Target, an ABM domain-containing protein from Rhodobacterales: MDTQMICHFEVTNFDDWQTAFNADEESRRDAGLSVLQIWRDADSTTHAFALLNVNDRKRADAWITRSNALSSDDASTVTSASHYFIKTA

Starting design, an 88-residue minibinder: SSKQEKKEKAFFKELKKDANILFDKVEEELENDDVDDIEKELSEFEKKYKSYKGLSPKTKKRASRLLKKIRKVMESELKEYEEKKANQ

Predicted complex (target, then binder):
Amino acid sequence: MDTQMICHFEVTNFDDWQTAFNADEESRRDAGLSVLQIWRDADSTTHAFALLNVNDRKRADAWITRSNALSSDDASTVTSASHYFIKTA
Amino acid sequence: SSKQEKKEKAFFKELKKDANILFDKVEEELENDDVDDIEKELSEFEKKYKSYKGLSPKTKKRASRLLKKIRKVMESELKEYEEKKANQ
Repeated sequence: MDTQMICHFEVTNFDDWQTAFNADEESRRDAGLSVLQIWRDADSTTHAFALLNVNDRKRADAWITRSNALSSDDASTVTSASHYFIKTA
Repeated sequence: SSKQEKKEKAFFKELKKDANILFDKVEEELENDDVDDIEKELSEFEKKYKSYKGLSPKTKKRASRLLKKIRKVMESELKEYEEKKANQ
């Protein structure tokens, strides 16, 4: 059964966010997460979207909690994050 | 001012990088039931970033809040581990 996760990030600057997001790739892999697609908003520079494959739901939940804690400071590239676990309908 | 801004950006970048290393290390320790050093490792991480020199008072306060959130995450993971072990 394939579970995926859709992420929506409000960001200060998309390119800065993408650099920071890509730098976290090893931690995501250790959490059973792999990026399938990244989008930016067509009309703004302050939104990013990502689709990830989820191989370990508990590790993904932990990664979300850790990621939210790390993005809570004023210097963070992420001002808000939403994560949605999804399956094929 | 630009020099100070670069220094403080680098500080948070390094803090977050080390936090992720700590998270990965602690996850491995929890999986191996090797939990005796976790509090020491967390405390050493906190001391390193609380004692960082040359930060504005505003940045020191914000770093302290981030460190507290990291500690809460680690304590939640330890609590979950302890509950899992109690149910075995």

The site comprised a helical stretch of the target running from K58 to S72, the loop after it (D73 to S76), and neighbouring helical residues around D24 and S27. It combined the basic side chains K58, R59 and R66 with hydrophobic L70 and an acidic loop. The binder approached it with helices 1 and 3. All structures and binding outcomes described here were computed, and none was measured. Each candidate was built on the working design, the best up to that point, and compared with it.

The first candidate combined K16E, D24M, R62S and E77R. Binder K16 had packed on target L70, hydrogen-bonded to its backbone and formed a salt bridge with D73. Binder D24 had lain near the like charge of target D30, while R62 and E77 had paired with target D74 and R66, respectively. By the model, the candidate was far less likely to bind. No reliable pose emerged. The charge reversals at 16 and 77 may have turned attraction into repulsion, although neither was isolated.

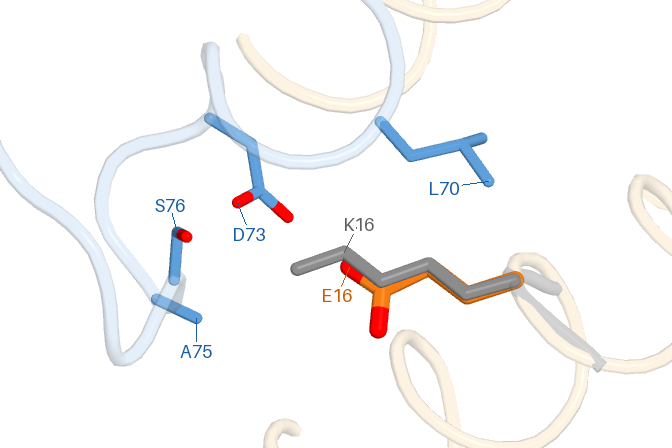
K16E, laid onto the earlier design's pose near target L70 and D73, with the old side chain gray, the new one orange and target residues blue. Only one of the repeated predictions is pictured each time, with dashes for its possible hydrogen bonds; the discussion ignores those that don't recur across predictions.

K16E was next combined with N20S, F23Y and E27A. Besides K16, these affected N20, which grazed target D24, S27 and L70; F23, which rested on target R66 and L70; and E27, which paired with target R59 and R66. The result was far inferior by the score. The model could not place the binder with confidence, plausibly because both polar and packing contacts along helix 1 had been disturbed.

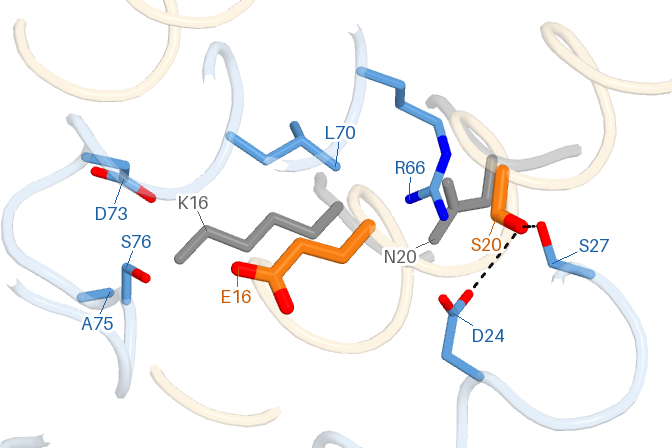
K16E and N20S, with target D24, S27, R66, L70 and D73.

K16N alone replaced the lysine that reached target L70 and D73 with a shorter, neutral amide. Predicted binding became far less likely, and no dependable pose remained. This showed that the interface was sensitive to position 16 by itself. Asparagine probably lacked the reach to reproduce the lysine's contacts.

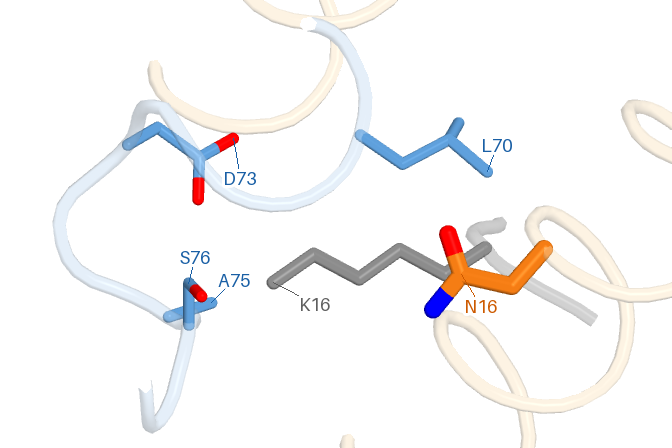
K16N, with target L70, D73, A75 and S76.

Another candidate carried K16G, E27M, R62S and E77K. The original residues had all formed salt bridges: K16 with target D73, E27 with R59 and R66, R62 with D74, and E77 with R66. It scored far below the working design and had no trustworthy pose. Loss of charge pairing on both helices was a likely cause, and glycine may also have weakened helix 1.

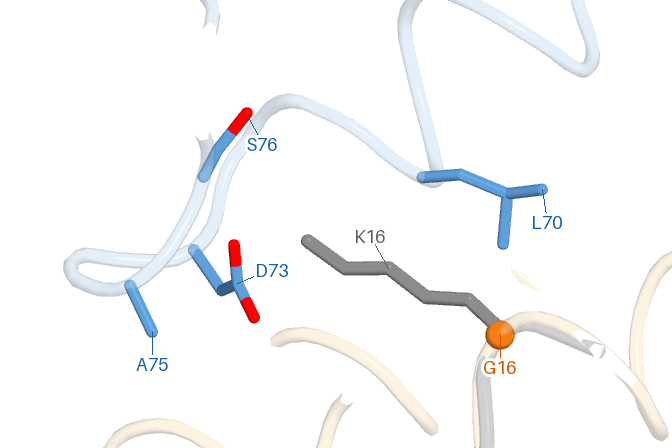
K16G, laid onto the earlier design's pose, with target L70, D73, A75 and S76.

K16I, N20G, F23I and K69R were then introduced together. Binder K16, N20 and F23 had all touched target L70, N20 only lightly, and K69 had packed against and hydrogen-bonded to target S72. The model rated binding far less likely and gave no confident placement. Glycine and the β-branched isoleucines may have suited helix 1 poorly, but the individual effects could not be separated.

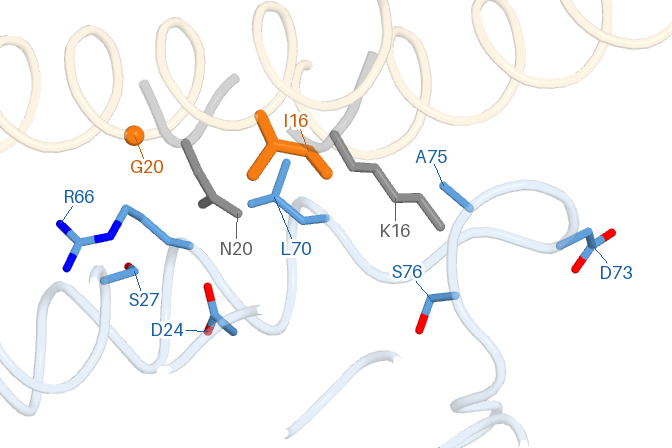
K16I and N20G, with target D24, S27, R66, L70 and D73.

E27D shortened by one methylene the binder acid that had bridged target R59 and R66. This candidate was superior by the score and became the working design. D27 retained the salt bridge to R66 but no longer paired with R59. The shorter, less flexible side chain may have held its charge more favorably against R66, although the contacts alone did not explain the gain.

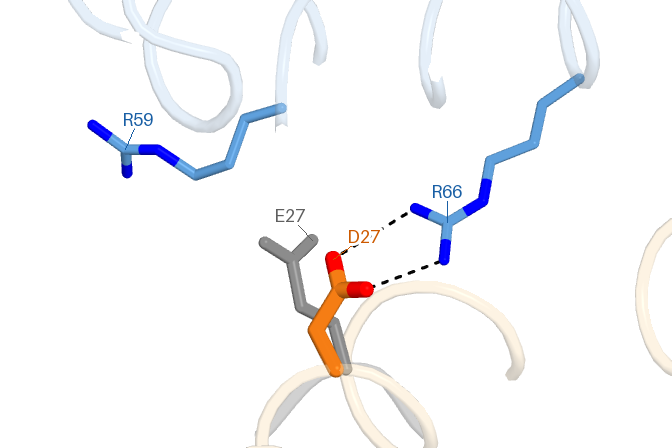
E27D, with target R59 and R66.

R65K and K84E both lay in binder helix 3. In the working design, R65 had paired with target D74, and K84 had sat close to the like charge of target K58. With both substitutions the binder was more likely to bind, by the model, and both were carried forward. K65 made no persistent target contact, whereas E84 formed a salt bridge with K58. Replacing repulsion with attraction was the probable benefit, though K84E was not tested alone.

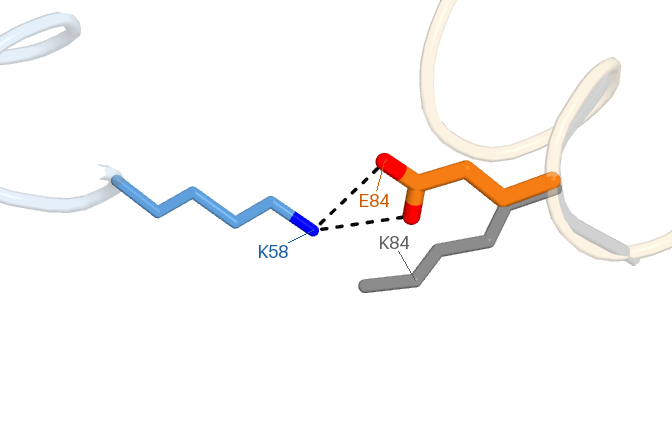
K84E, with target K58.

K50R exchanged one basic residue for another in binder helix 2, where the lysine had made no steady contact with the target. The score was essentially unchanged, and the substitution was not kept. The arginine also stayed clear of the target, consistent with a position outside the interface.

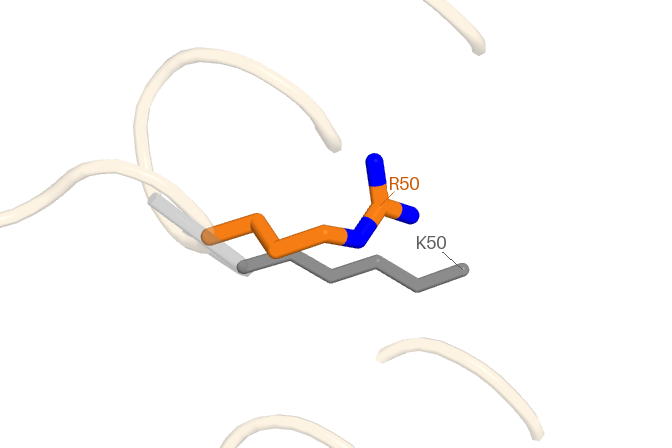
K50R, with no target residue close enough to be drawn.

K16Y and N20D altered the lysine at target L70 and D73 and the asparagine that brushed target D24, S27 and L70. The pair proved far inferior by the score. No pose could be assigned with confidence. Tyrosine removed the positive charge beside target D73, and the new aspartate may have been repelled by target D24.

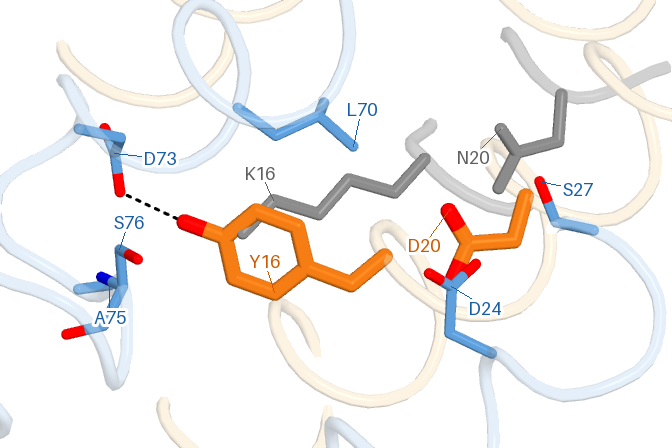
K16Y and N20D, with target D24, S27, L70 and D73.

K16F on its own put an aromatic ring in place of the lysine that engaged target L70 and D73. By the model, binding was far less likely. A pose was nevertheless obtained, with F16 packed on target L70, A75 and S76. Binder F12 gained contact with target A75, and binder D24 hydrogen-bonded to target S27 while approaching the like charge of E26. The added packing apparently did not compensate for the lost backbone hydrogen bond and salt bridge.

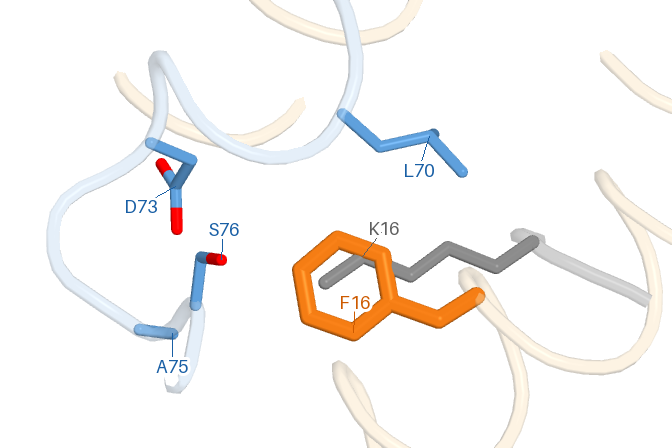
K16F, with target L70, D73, A75 and S76.

I70V removed a methyl group from a binder residue in helix 3 that had packed on target L70. The candidate scored about level with the working design and was not adopted. V70 made only marginal contact with L70, but binder A19 now packed against it, which may have offset the loss.

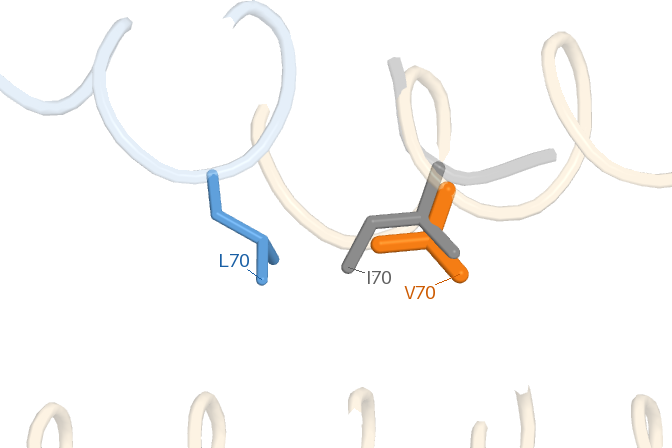
I70V, with target L70.

V73Y enlarged a binder side chain that had rested against target T65 and R66. The modelled likelihood of binding fell sharply, and the complex had no reliable pose. The valine probably occupied a tight space between the binder and target helices, with too little room for a tyrosine ring.

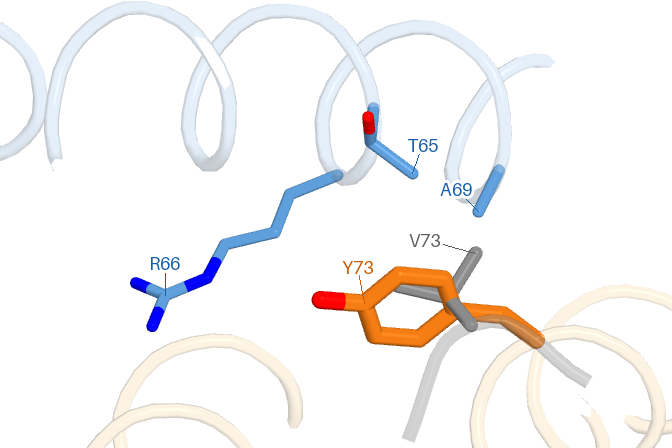
V73Y, with target T65, R66 and A69.

K16R and F23I changed two binder residues that contacted target L70; K16 had also paired with D73, and F23 had packed on R66. This candidate was far inferior by the score, and its placement was uncertain. Keeping a positive charge at 16 was not sufficient in this combination. Arginine's different geometry, the loss of the ring at 23, or both could have been responsible.

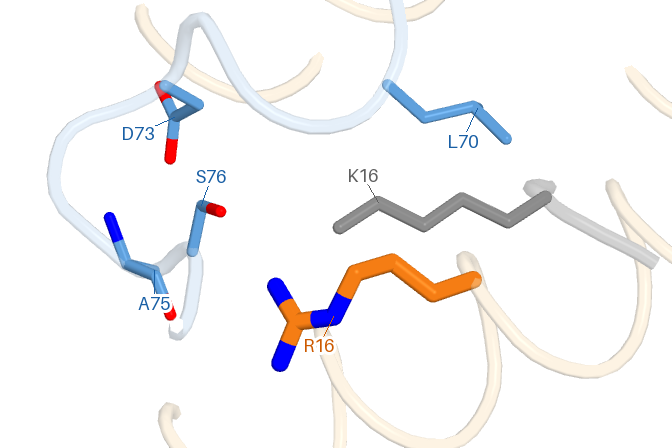
K16R, with target L70, D73, A75 and S76.

E14K, D24A, I38V and F45Y were tested as a set. Binder D24 had lain near target D30, whereas E14 in helix 1 and I38 and F45 in helix 2 had made no steady target contact. The model judged the candidate more likely to bind, and it became the working design. None of the new side chains held a lasting contact with the target, but binder A19 now packed on L70. Relief of the repulsion with D30 or subtle changes within the binder's fold may have helped, and no single substitution could be credited.

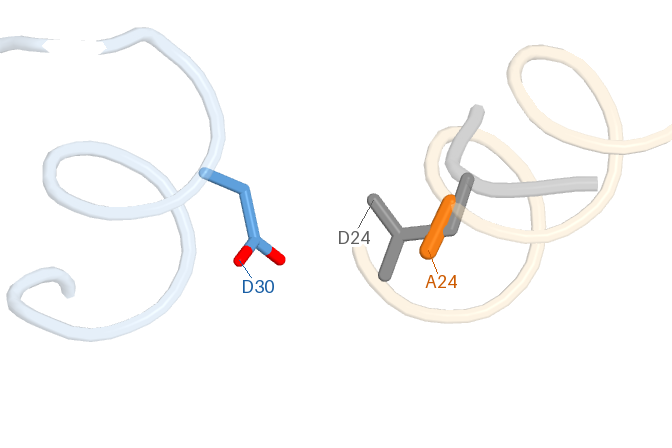
D24A, with target D30.

K16F was then paired with E84I. In this working design, K16 packed on target L70 and hydrogen-bonded to its backbone, although it no longer paired with D73, and E84 formed the salt bridge with target K58. The candidate was inferior by the score. F16 again lay on L70, A75 and S76, while I84 only skimmed K58; binder F12 and M74 gained packing on target A75 and R66, respectively. Hydrophobic contact again seemed a poor exchange for polar interactions. The contacts did not explain why the decline was smaller than for K16F alone in the earlier design.

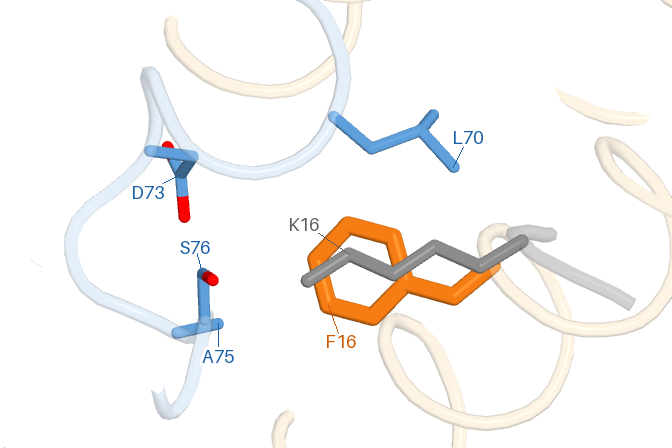
K16F, with target L70, D73, A75 and S76.

K9R modified a lysine early in binder helix 1 that had no stable target contact. By the model, binding was about as likely as before, and the working design was retained. R9 likewise made no steady contact. The salt bridge between binder E31 and target R59 was lost, suggesting that this pair contributed little.

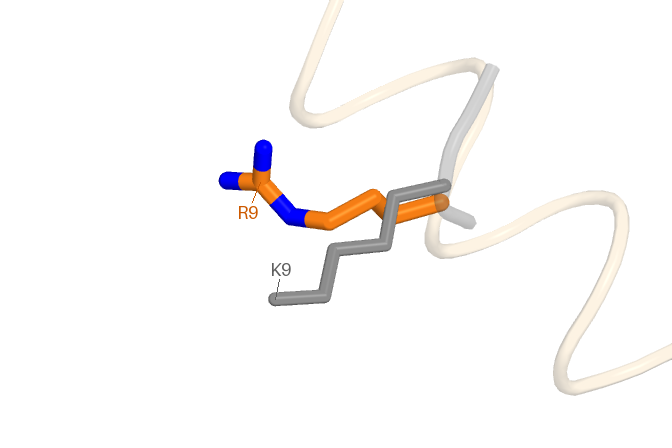
K9R, with no target residue close enough to be drawn.

M74V shortened a binder residue in helix 3 that had only glanced against target R66. It made no appreciable difference to the score and was set aside. V74 had no sustained target contact, so the methionine's light touch was probably dispensable.

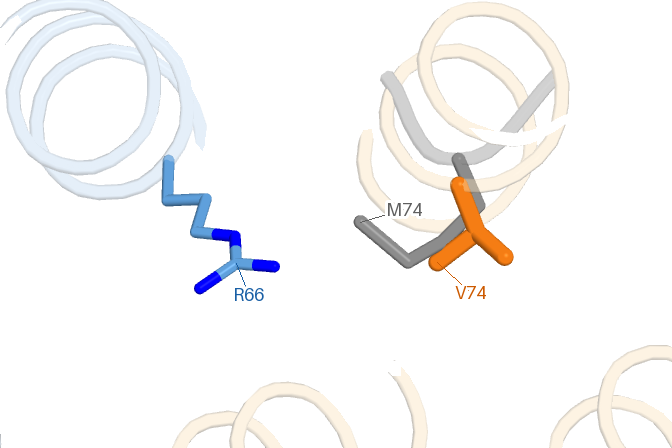
M74V, with target R66.

K16L, D27Y, E77R and E84Q were applied together. Binder K16 had held target L70 through packing and the backbone hydrogen bond, D27 and E77 had paired with target R66, and E84 had paired with K58. The candidate was far less likely to bind, by the model, and was rejected. It yielded no credible pose. Removing the acids that faced the basic patch and placing an arginine beside R66 probably compounded the loss of K16.

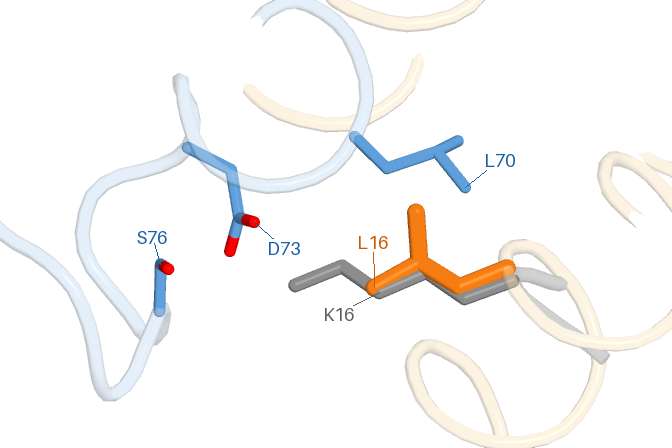
K16L, laid onto the earlier design's pose, with target L70, D73 and S76.

The best design overall carried E14K, D24A, E27D, I38V, F45Y, R65K and K84E. It was far superior to the starting design by the score, and its interface was predicted with confidence.

Final design: SSKQEKKEKAFFKKLKKDANILFAKVDEELENDDVDDVEKELSEYEKKYKSYKGLSPKTKKRASKLLKKIRKVMESELKEYEEEKANQ

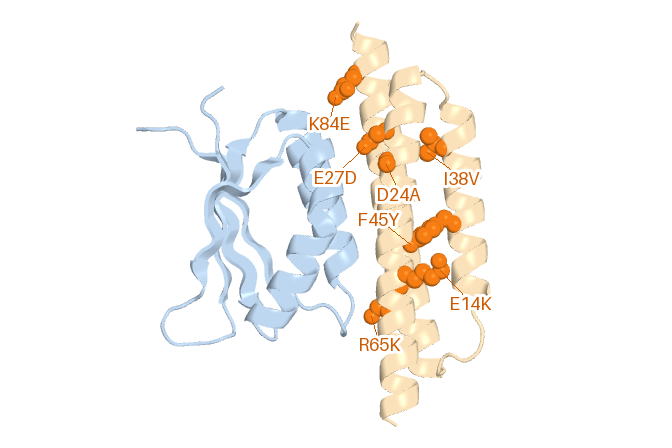
The whole final complex, with the target pale blue, the binder pale orange and side chains that differ from the start shown as orange spheres.

The predictions favored a binder that surrounded target L70 with nonpolar surface from A19, F23, L66 and I70, with valine also tolerated at 70. Lysine was preferred at binder position 16, where it packed on L70 and hydrogen-bonded to its backbone. Every candidate that replaced it fared worse, although only asparagine and phenylalanine were tested alone. At binder position 73, compact valine suited target T65 and R66, and tyrosine did not. At the edges of the final interface, binder F12 and R62 engaged target D73, N20 hydrogen-bonded to target D24, and K69 packed on target S72.

The model also favored acids opposite the target's basic patch: aspartate at 27 and glutamate at 77 for R66, and glutamate at 84 for K58, with the pairing of E31 and R59 appearing less important. A neutral residue at binder position 24, near target D30, accompanied an improvement, though only as part of a set. Conservative changes at 9 and 50, and valine at 74, had little effect. The features to avoid, by these predictions, were like charges facing across the interface, a bulky side chain at 73, and hydrophobic packing gained at the expense of K16's hydrogen bond.